# Reshaping a nanobody against a YdhG-like protein

The nanobody covers parts of two helices and their neighboring loops on a YdhG-like domain-containing protein from Bacteroidota, a surface that mixes leucines and valines with charged side chains. All structures and binding outcomes here are computed predictions, and none comes from an assay.

Target sequence: MKTFKDVDEYINIFLSEGQESLKEMRSVITKLLVVPGESISYEMPAYNINGRPLLYFASFKNHIGFYALPSAHAEFYKGLAKYKKGKGSVQFPLAERLPLELISKIVKFRVTKIL

Starting nanobody: EVQLVESGGGVVQPGGSLRLSCAASGFTFSIAFMYWYRQAAGIERELIASIIKNVYTGYVKSVKGRFTISRDNSENTMYLQMNSLRAEDTGLYYCATDTVDGPGGEESLHWGQGTLVTVSS

Structure prediction before any mutation:
């Protein structure tokens, strides 16, 4: 059973397309917070501010799963409407460009609510 | 209109200190996402520190422990205290702010003109 020490190790197990998307997602967060609380939780990249949950993401075969907690998903319902939903997540297809502007707005919203 | 004006740059020896200021106007300063970037010759601007409200600060590894970002909401001014300066800290330092409704990323930032920091013996 494979576990990960950190997000770098997690990203390294994927093929180049998956790694690229994961690095883009990570970059959105670090460009807003510089060095957020970053860890592995639920076997996926997890982020916090001052110990409070911010968001999680993971790569799957055909998509990135993105979870920014229910209040953020509800706030951005219209912009997220075209994406499939998984168990507690929004699915961003790997075959398409990540909606980085929308993701950035969602993360900013979550940061503002936590702080 | 958003205006950001940096000051406090100069020439210092390695190991020295400088305090940069960023005077802000034209937006609600107390709730803004505020940033310091720097740009060495020949490379892209680098985000080095962030401050959000008065409760979150973040620093890149290369400056953590040496630089301190702070803000004074009564003066609408952000600061960067730079201690233990090194030659690799030489560059143009920019303050920046993000708008709530912007598209995100570097394109949504409002920028100051920059203030030059030179660390040389």

Numbering runs sequentially along each chain rather than following an antibody scheme. Every substitution is in the binder, and each mutant is built on and compared with the template, the best design so far.

## p.Tyr35Asp

Tyr35 in CDR1 rests against target Leu32 and hydrogen-bonds to its backbone. In which direction does p.Tyr35Asp shift affinity?

Downward: predicted affinity drops sharply, and no reliable pose emerges. Aspartate probably suffers from bringing a charge and no ring to a hydrophobic neighbor.

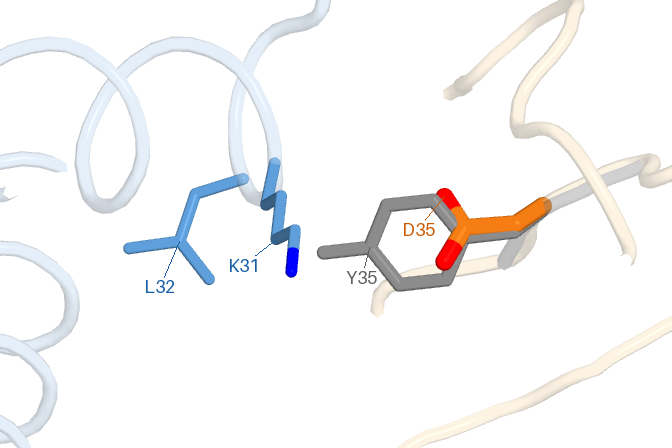
The p.Tyr35Asp mutant is laid onto the template's pose, with the old side chain gray, the new one orange, and target Lys31 and Leu32 blue. The close-ups each come from a single predicted structure, whose polar contacts are dashed; the description keeps to bonds found in a majority of the models.

## p.Gly102Leu

Gly102 in CDR3 grazes target Lys105 and Lys108. Does p.Gly102Leu sacrifice binding strength?

No, predicted strength is about the same, and the template stays. Leucine only brushes target Lys105, so its bulk apparently finds little use. Elsewhere, the backbone of binder Val55 gains a hydrogen bond to target Asn50.

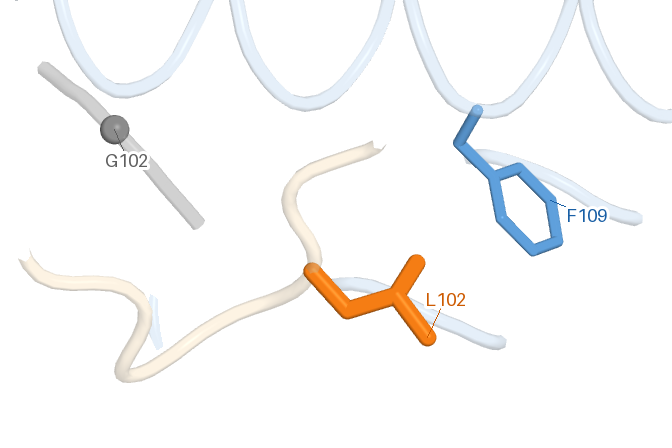
The p.Gly102Leu site appears with target Phe109, the template laid onto the mutant's pose.

## p.Tyr35His

What's the likely effect of p.Tyr35His, which replaces the tyrosine bonded to target Leu32 with a smaller ring?

Likely no real change, so tyrosine stays. Histidine only skims target Lys31 and Leu32. Binder Leu47 and Tyr56 lose contacts, while binder Ser50 settles against target Val34. A largely uncharged ring seems tolerable even without the hydrogen bond.

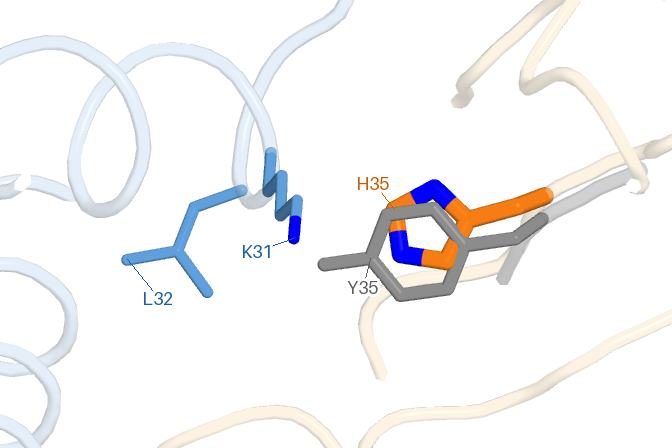
The p.Tyr35His substitution is shown with target Lys31 and Leu32.

## p.Tyr35Glu

For p.Tyr35Glu, which swaps the ring on target Leu32 for a flexible acid, which way does binding move, if at all?

Downward: predicted binding deteriorates, and the pose is uncertain. Both acids lose where histidine holds, suggesting that a carboxylate suits neither this leucine nor the nearby backbone carbonyls.

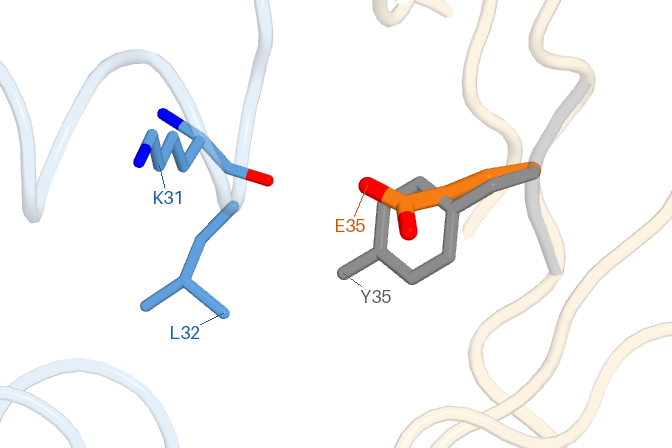
The p.Tyr35Glu mutant is laid onto the template's pose beside target Lys31 and Leu32.

## p.Phe33Ala

Phe33 in CDR1 lies against target Lys108 and Val111. Would p.Phe33Ala bind any differently from the template?

Yes, it is predicted to bind far more weakly, with no dependable pose. A methyl group presumably cannot cover the valine and the lysine's hydrocarbon stem as the ring does.

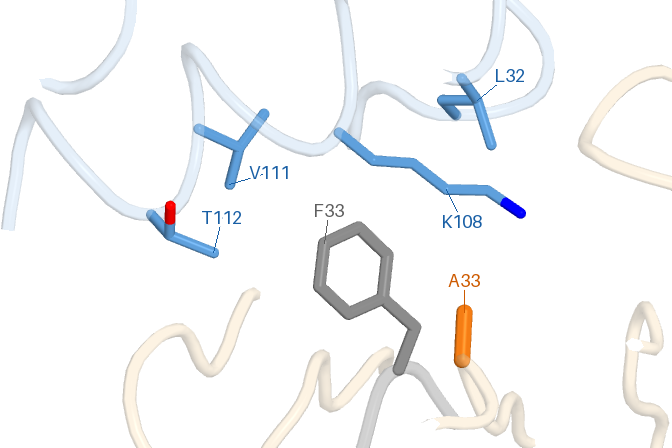
The p.Phe33Ala substitution is shown with target Leu32, Lys108, Val111 and Thr112.

## p.Phe33Tyr

May I ask whether p.Phe33Tyr, which adds a hydroxyl to the ring on target Lys108 and Val111, is bad news for binding?

Yes, the prediction is very bad news, and the mutant cannot be placed with confidence. The site may lack room for the hydroxyl, or bury it without a partner.

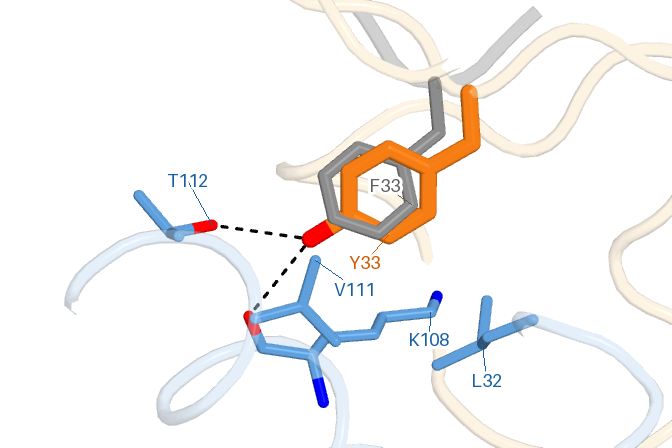
Target Leu32, Lys108, Val111 and Thr112 are drawn around p.Phe33Tyr.

## p.Pro103Ala

Pro103 in CDR3 makes only glancing contact with target Lys105. Which way does p.Pro103Ala shift affinity?

Upward: affinity likely rises, and this mutant becomes the template. Alanine nestles against target Glu101, its backbone hydrogen-bonds to target Ser104, and the backbone of binder Gly102 bonds to target Lys108. Removing proline frees an amide and relaxes the chain, which may let the loop fit the helix.

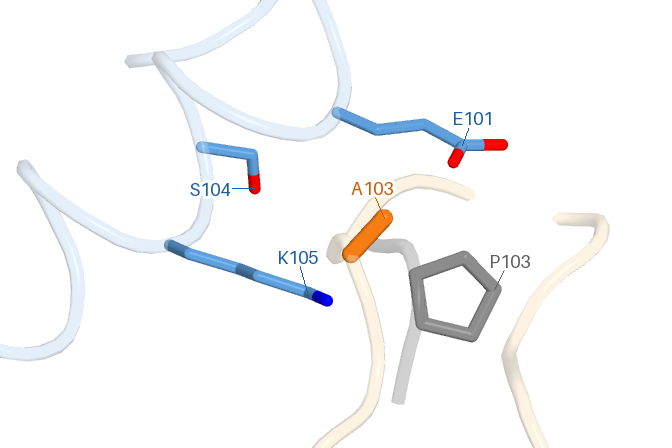
The p.Pro103Ala substitution is shown with target Glu101, Ser104 and Lys105.

## p.Tyr35Asn + p.Asp98Trp

Binder Tyr35 leans on and bonds to target Leu32, while Asp98 in CDR3 forms a salt bridge with target Lys108. Does p.Tyr35Asn + p.Asp98Trp sacrifice binding strength?

Yes, predicted strength falls. Asparagine keeps the backbone bond, and tryptophan contacts target Lys31, Leu32 and Lys108, but the salt bridge goes, as do hydrogen bonds from binder Lys53 and Tyr56. Those losses may outweigh the gains, though neither substitution can be blamed alone.

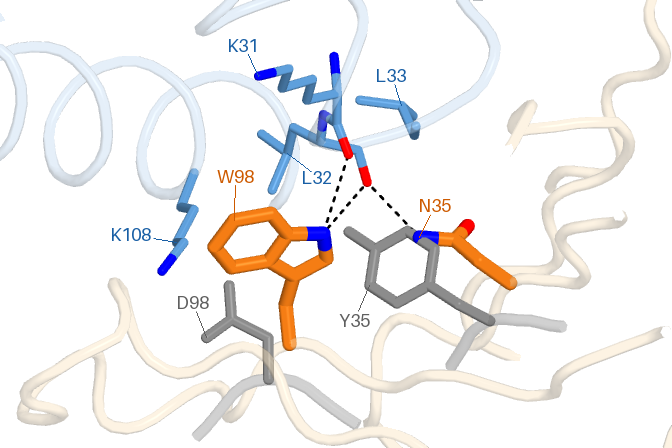
The p.Tyr35Asn + p.Asp98Trp pair appears with target Lys31, Leu32, Leu33 and Lys108.

## p.Asp101Gly

Asp101 in CDR3 has no lasting contact with the target. What's the likely effect of p.Asp101Gly?

Likely no real change, and the template is kept. Glycine makes no consistent contact either, so the side chain here seems to matter little.

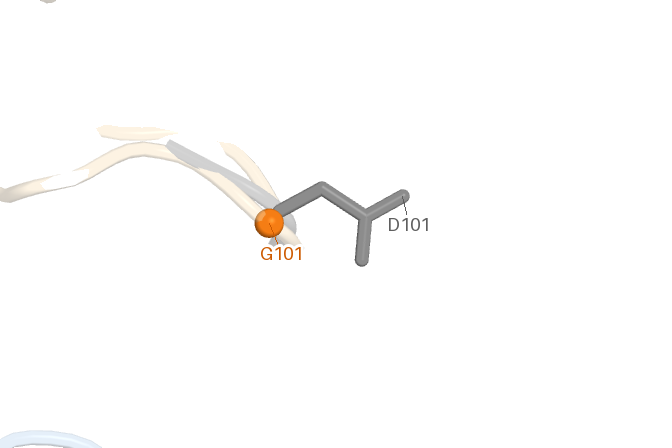
The p.Asp101Gly site has no target residue near enough to draw.

## p.Ser50Met

Ser50 in CDR2 hydrogen-bonds to the backbone of target Leu33. For p.Ser50Met, what is the direction of any change?

Downward: modelled binding deteriorates. Methionine presses on target Leu33 and Val34 but forfeits the bond. Binder Phe33 also loses its hold on target Leu32, and binder Lys53 and Tyr56 lose hydrogen bonds, as though the longer side chain wedges the surfaces apart.

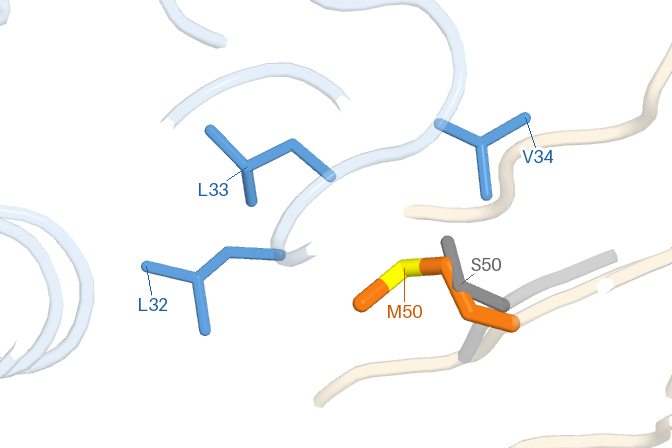
The p.Ser50Met substitution is shown with target Leu32, Leu33 and Val34.

## p.Phe33Leu

In this template, binder Phe33 touches target Leu32, Lys108 and Val111. Would p.Phe33Leu bind any differently?

Yes, it is expected to bind more weakly, and no trustworthy pose is found. Hydrophobicity alone appears insufficient here.

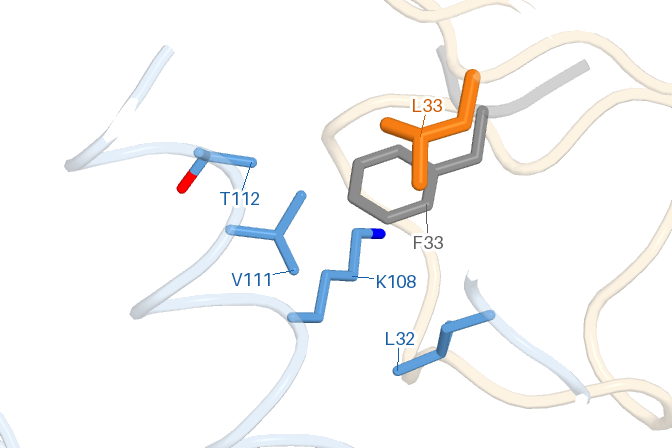
Target Leu32, Lys108, Val111 and Thr112 are drawn around p.Phe33Leu.

## p.Phe33Ile

Is p.Phe33Ile, which sets a β-branched side chain where the ring meets those same residues, bad news for binding?

Yes, predicted binding weakens. Isoleucine holds only target Lys108, which loses its bonds to the backbone of binder Thr99 and Gly102, although binder Lys53 gains one to target Leu115. The phenyl ring may both fill the site and position Lys108 for CDR3.

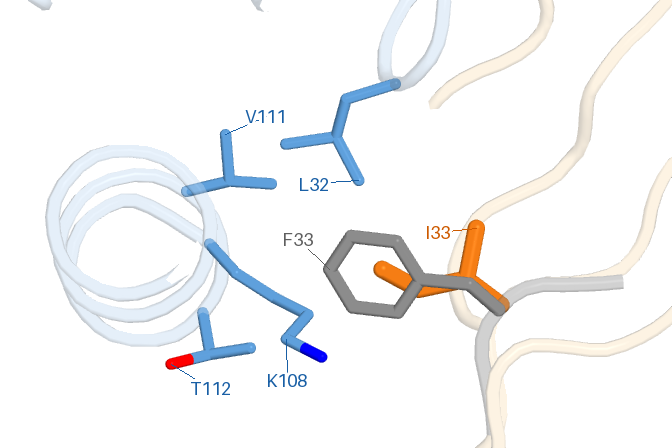
The p.Phe33Ile substitution appears with target Leu32, Lys108, Val111 and Thr112.

## p.Gly105Thr

Gly105 in CDR3 makes no persistent target contact. In which direction does p.Gly105Thr shift affinity?

Upward: affinity likely rises, and the substitution joins the template. Threonine only brushes target Glu101 and Ser104, too little to explain the gain. It might steady the loop.

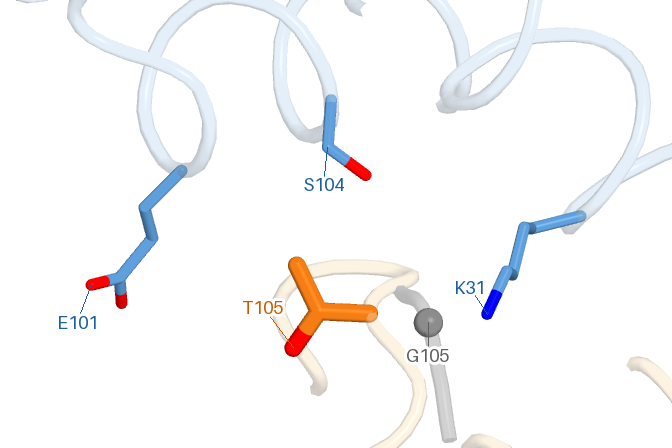
The p.Gly105Thr substitution is shown with target Lys31, Glu101 and Ser104.

## p.Tyr59Ile + p.Val100Ala

Tyr59 in CDR2 grazes target Val34 and Val35, and Val100 in CDR3 grazes target Lys108. Does p.Tyr59Ile + p.Val100Ala sacrifice binding strength?

No, predicted strength improves, and both are carried forward. The new residues make the same faint contacts, leaving the gain unexplained and each one's share unknown.

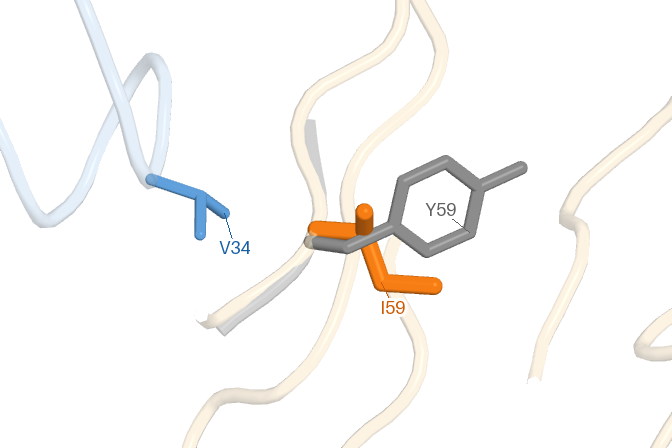
The p.Tyr59Ile substitution is shown with target Val34.

## p.Gly104Gln

The backbone of Gly104 in CDR3 hydrogen-bonds to target Ser104. What's the likely effect of p.Gly104Gln?

Likely a loss in binding. Glutamine keeps that bond and reaches target Lys31 and Leu32, but the backbones of binder Thr99 and Ala103 lose their bonds to target Lys108 and Ser104, respectively. Accommodating a side chain probably distorts the loop.

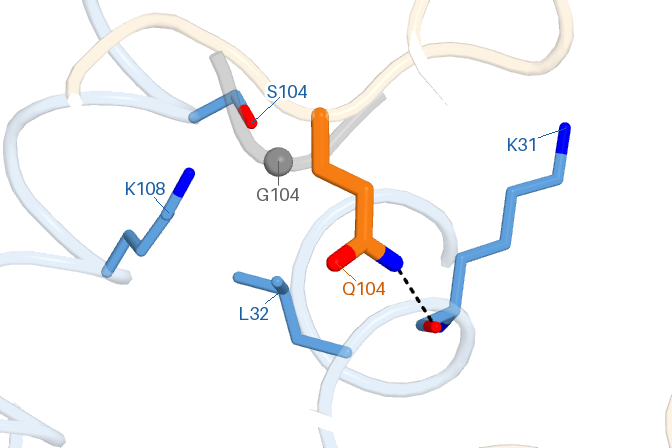
Target Lys31, Leu32, Ser104 and Lys108 are drawn around p.Gly104Gln.

## p.Asp101Asn + p.Gly102Asp

Binder Asp101 now skims target Lys108, to which the backbone of binder Gly102 bonds. For p.Asp101Asn + p.Gly102Asp, which way does binding move, if at all?

Downward: computed binding deteriorates. The backbone bond survives and binder Asp98 gains packing against target Lys108, so the contacts do not account for the loss.

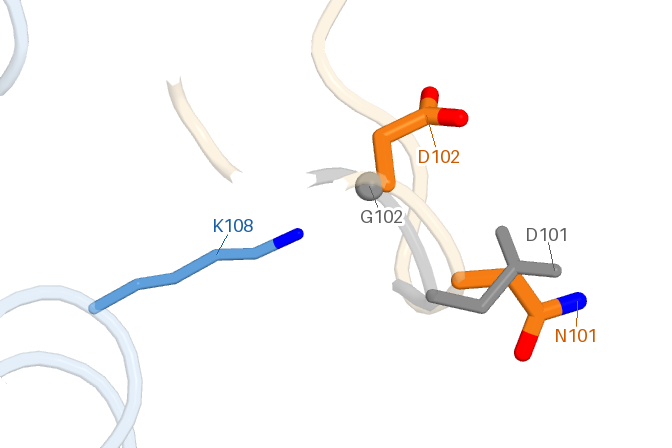
The p.Asp101Asn + p.Gly102Asp pair appears with target Lys108.

## p.Gly58Ala + p.Gly102His

Gly58 in CDR2 lightly touches target Leu33, Val34 and Val35, while binder Gly102 bonds to target Lys108. Would p.Gly58Ala + p.Gly102His bind any differently from the template?

Yes, far more weakly, according to the prediction. Alanine meets both valines, but histidine loses the Lys108 bond and merely brushes target Lys105. Binder Ser50 and Ala103 also lose hydrogen bonds. Crowding at either site could be responsible.

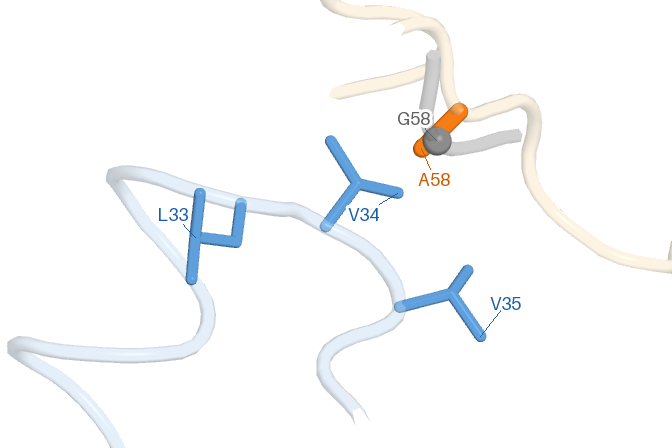
The p.Gly58Ala substitution is shown with target Leu33, Val34 and Val35.

## p.Gly58Val + p.Thr105Asn

Binder Gly58 skims target Leu33 through Val35, and binder Thr105 skims target Glu101 and Ser104. May I ask whether p.Gly58Val + p.Thr105Asn is bad news for binding?

Yes, the predicted loss is large. Valine presses on target Val34 and Val35, asparagine has no stable contact, and binder Leu47, Val55 and Tyr56 lose contacts. Both mutants that enlarge Gly58 fare very poorly, hinting at a tight space, though neither isolates that substitution.

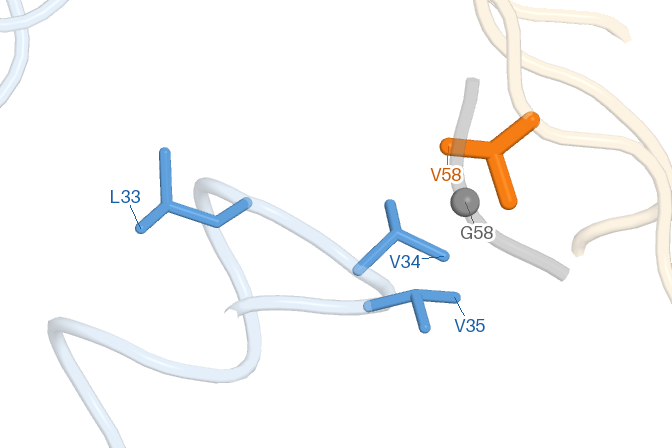
The p.Gly58Val substitution is shown with target Leu33, Val34 and Val35.

## What does this target want from a binder?

The best design carries p.Tyr59Ile + p.Val100Ala + p.Pro103Ala + p.Gly105Thr. It is predicted to bind far better than the starting nanobody, with a confidently modelled interface.

Final sequence: EVQLVESGGGVVQPGGSLRLSCAASGFTFSIAFMYWYRQAAGIERELIASIIKNVYTGIVKSVKGRFTISRDNSENTMYLQMNSLRAEDTGLYYCATDTADGAGTEESLHWGQGTLVTVSS

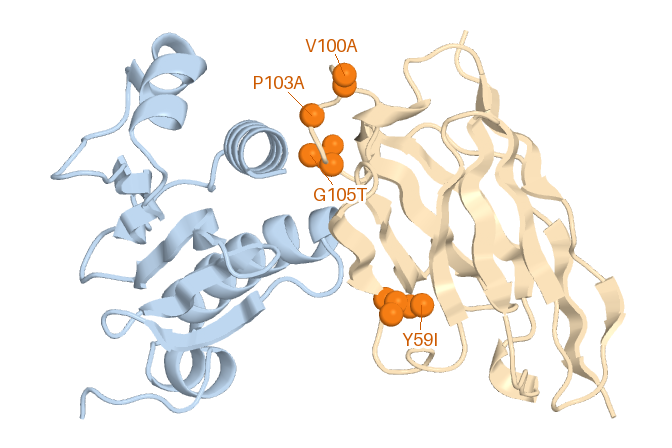
The final complex shows the target in pale blue, the binder in pale orange, and the side chains changed from the start as orange spheres.

The predictions favor a hydrophobic center edged with hydrogen bonds to the target's backbone. Binder position 33 prefers phenylalanine over target Leu32, Lys108 and Val111, and position 35 takes tyrosine or histidine. In CDR2, small, polar Ser50 and aromatic Tyr56 bond to the backbone around target Leu33, while binder Ile52, Lys53, Val55 and Tyr56 gather around target Leu115.

In CDR3, they favor alanine over proline at 103, flanked by glycines, so that the backbone can bond to target Ser104, Lys105 and Lys108. Binder Asp98 and Glu106 pair with target Lys108 and Lys31, respectively. Binder Thr105 and the Ile59 and Ala100 combination are also favored, for less evident reasons.

The predictions argue against acids at binder position 35, against smaller or hydroxylated replacements at 33, and against added bulk at 50, 104 and probably 58. On this surface, extra side-chain contact tends to be a poor trade when it costs existing backbone hydrogen bonds.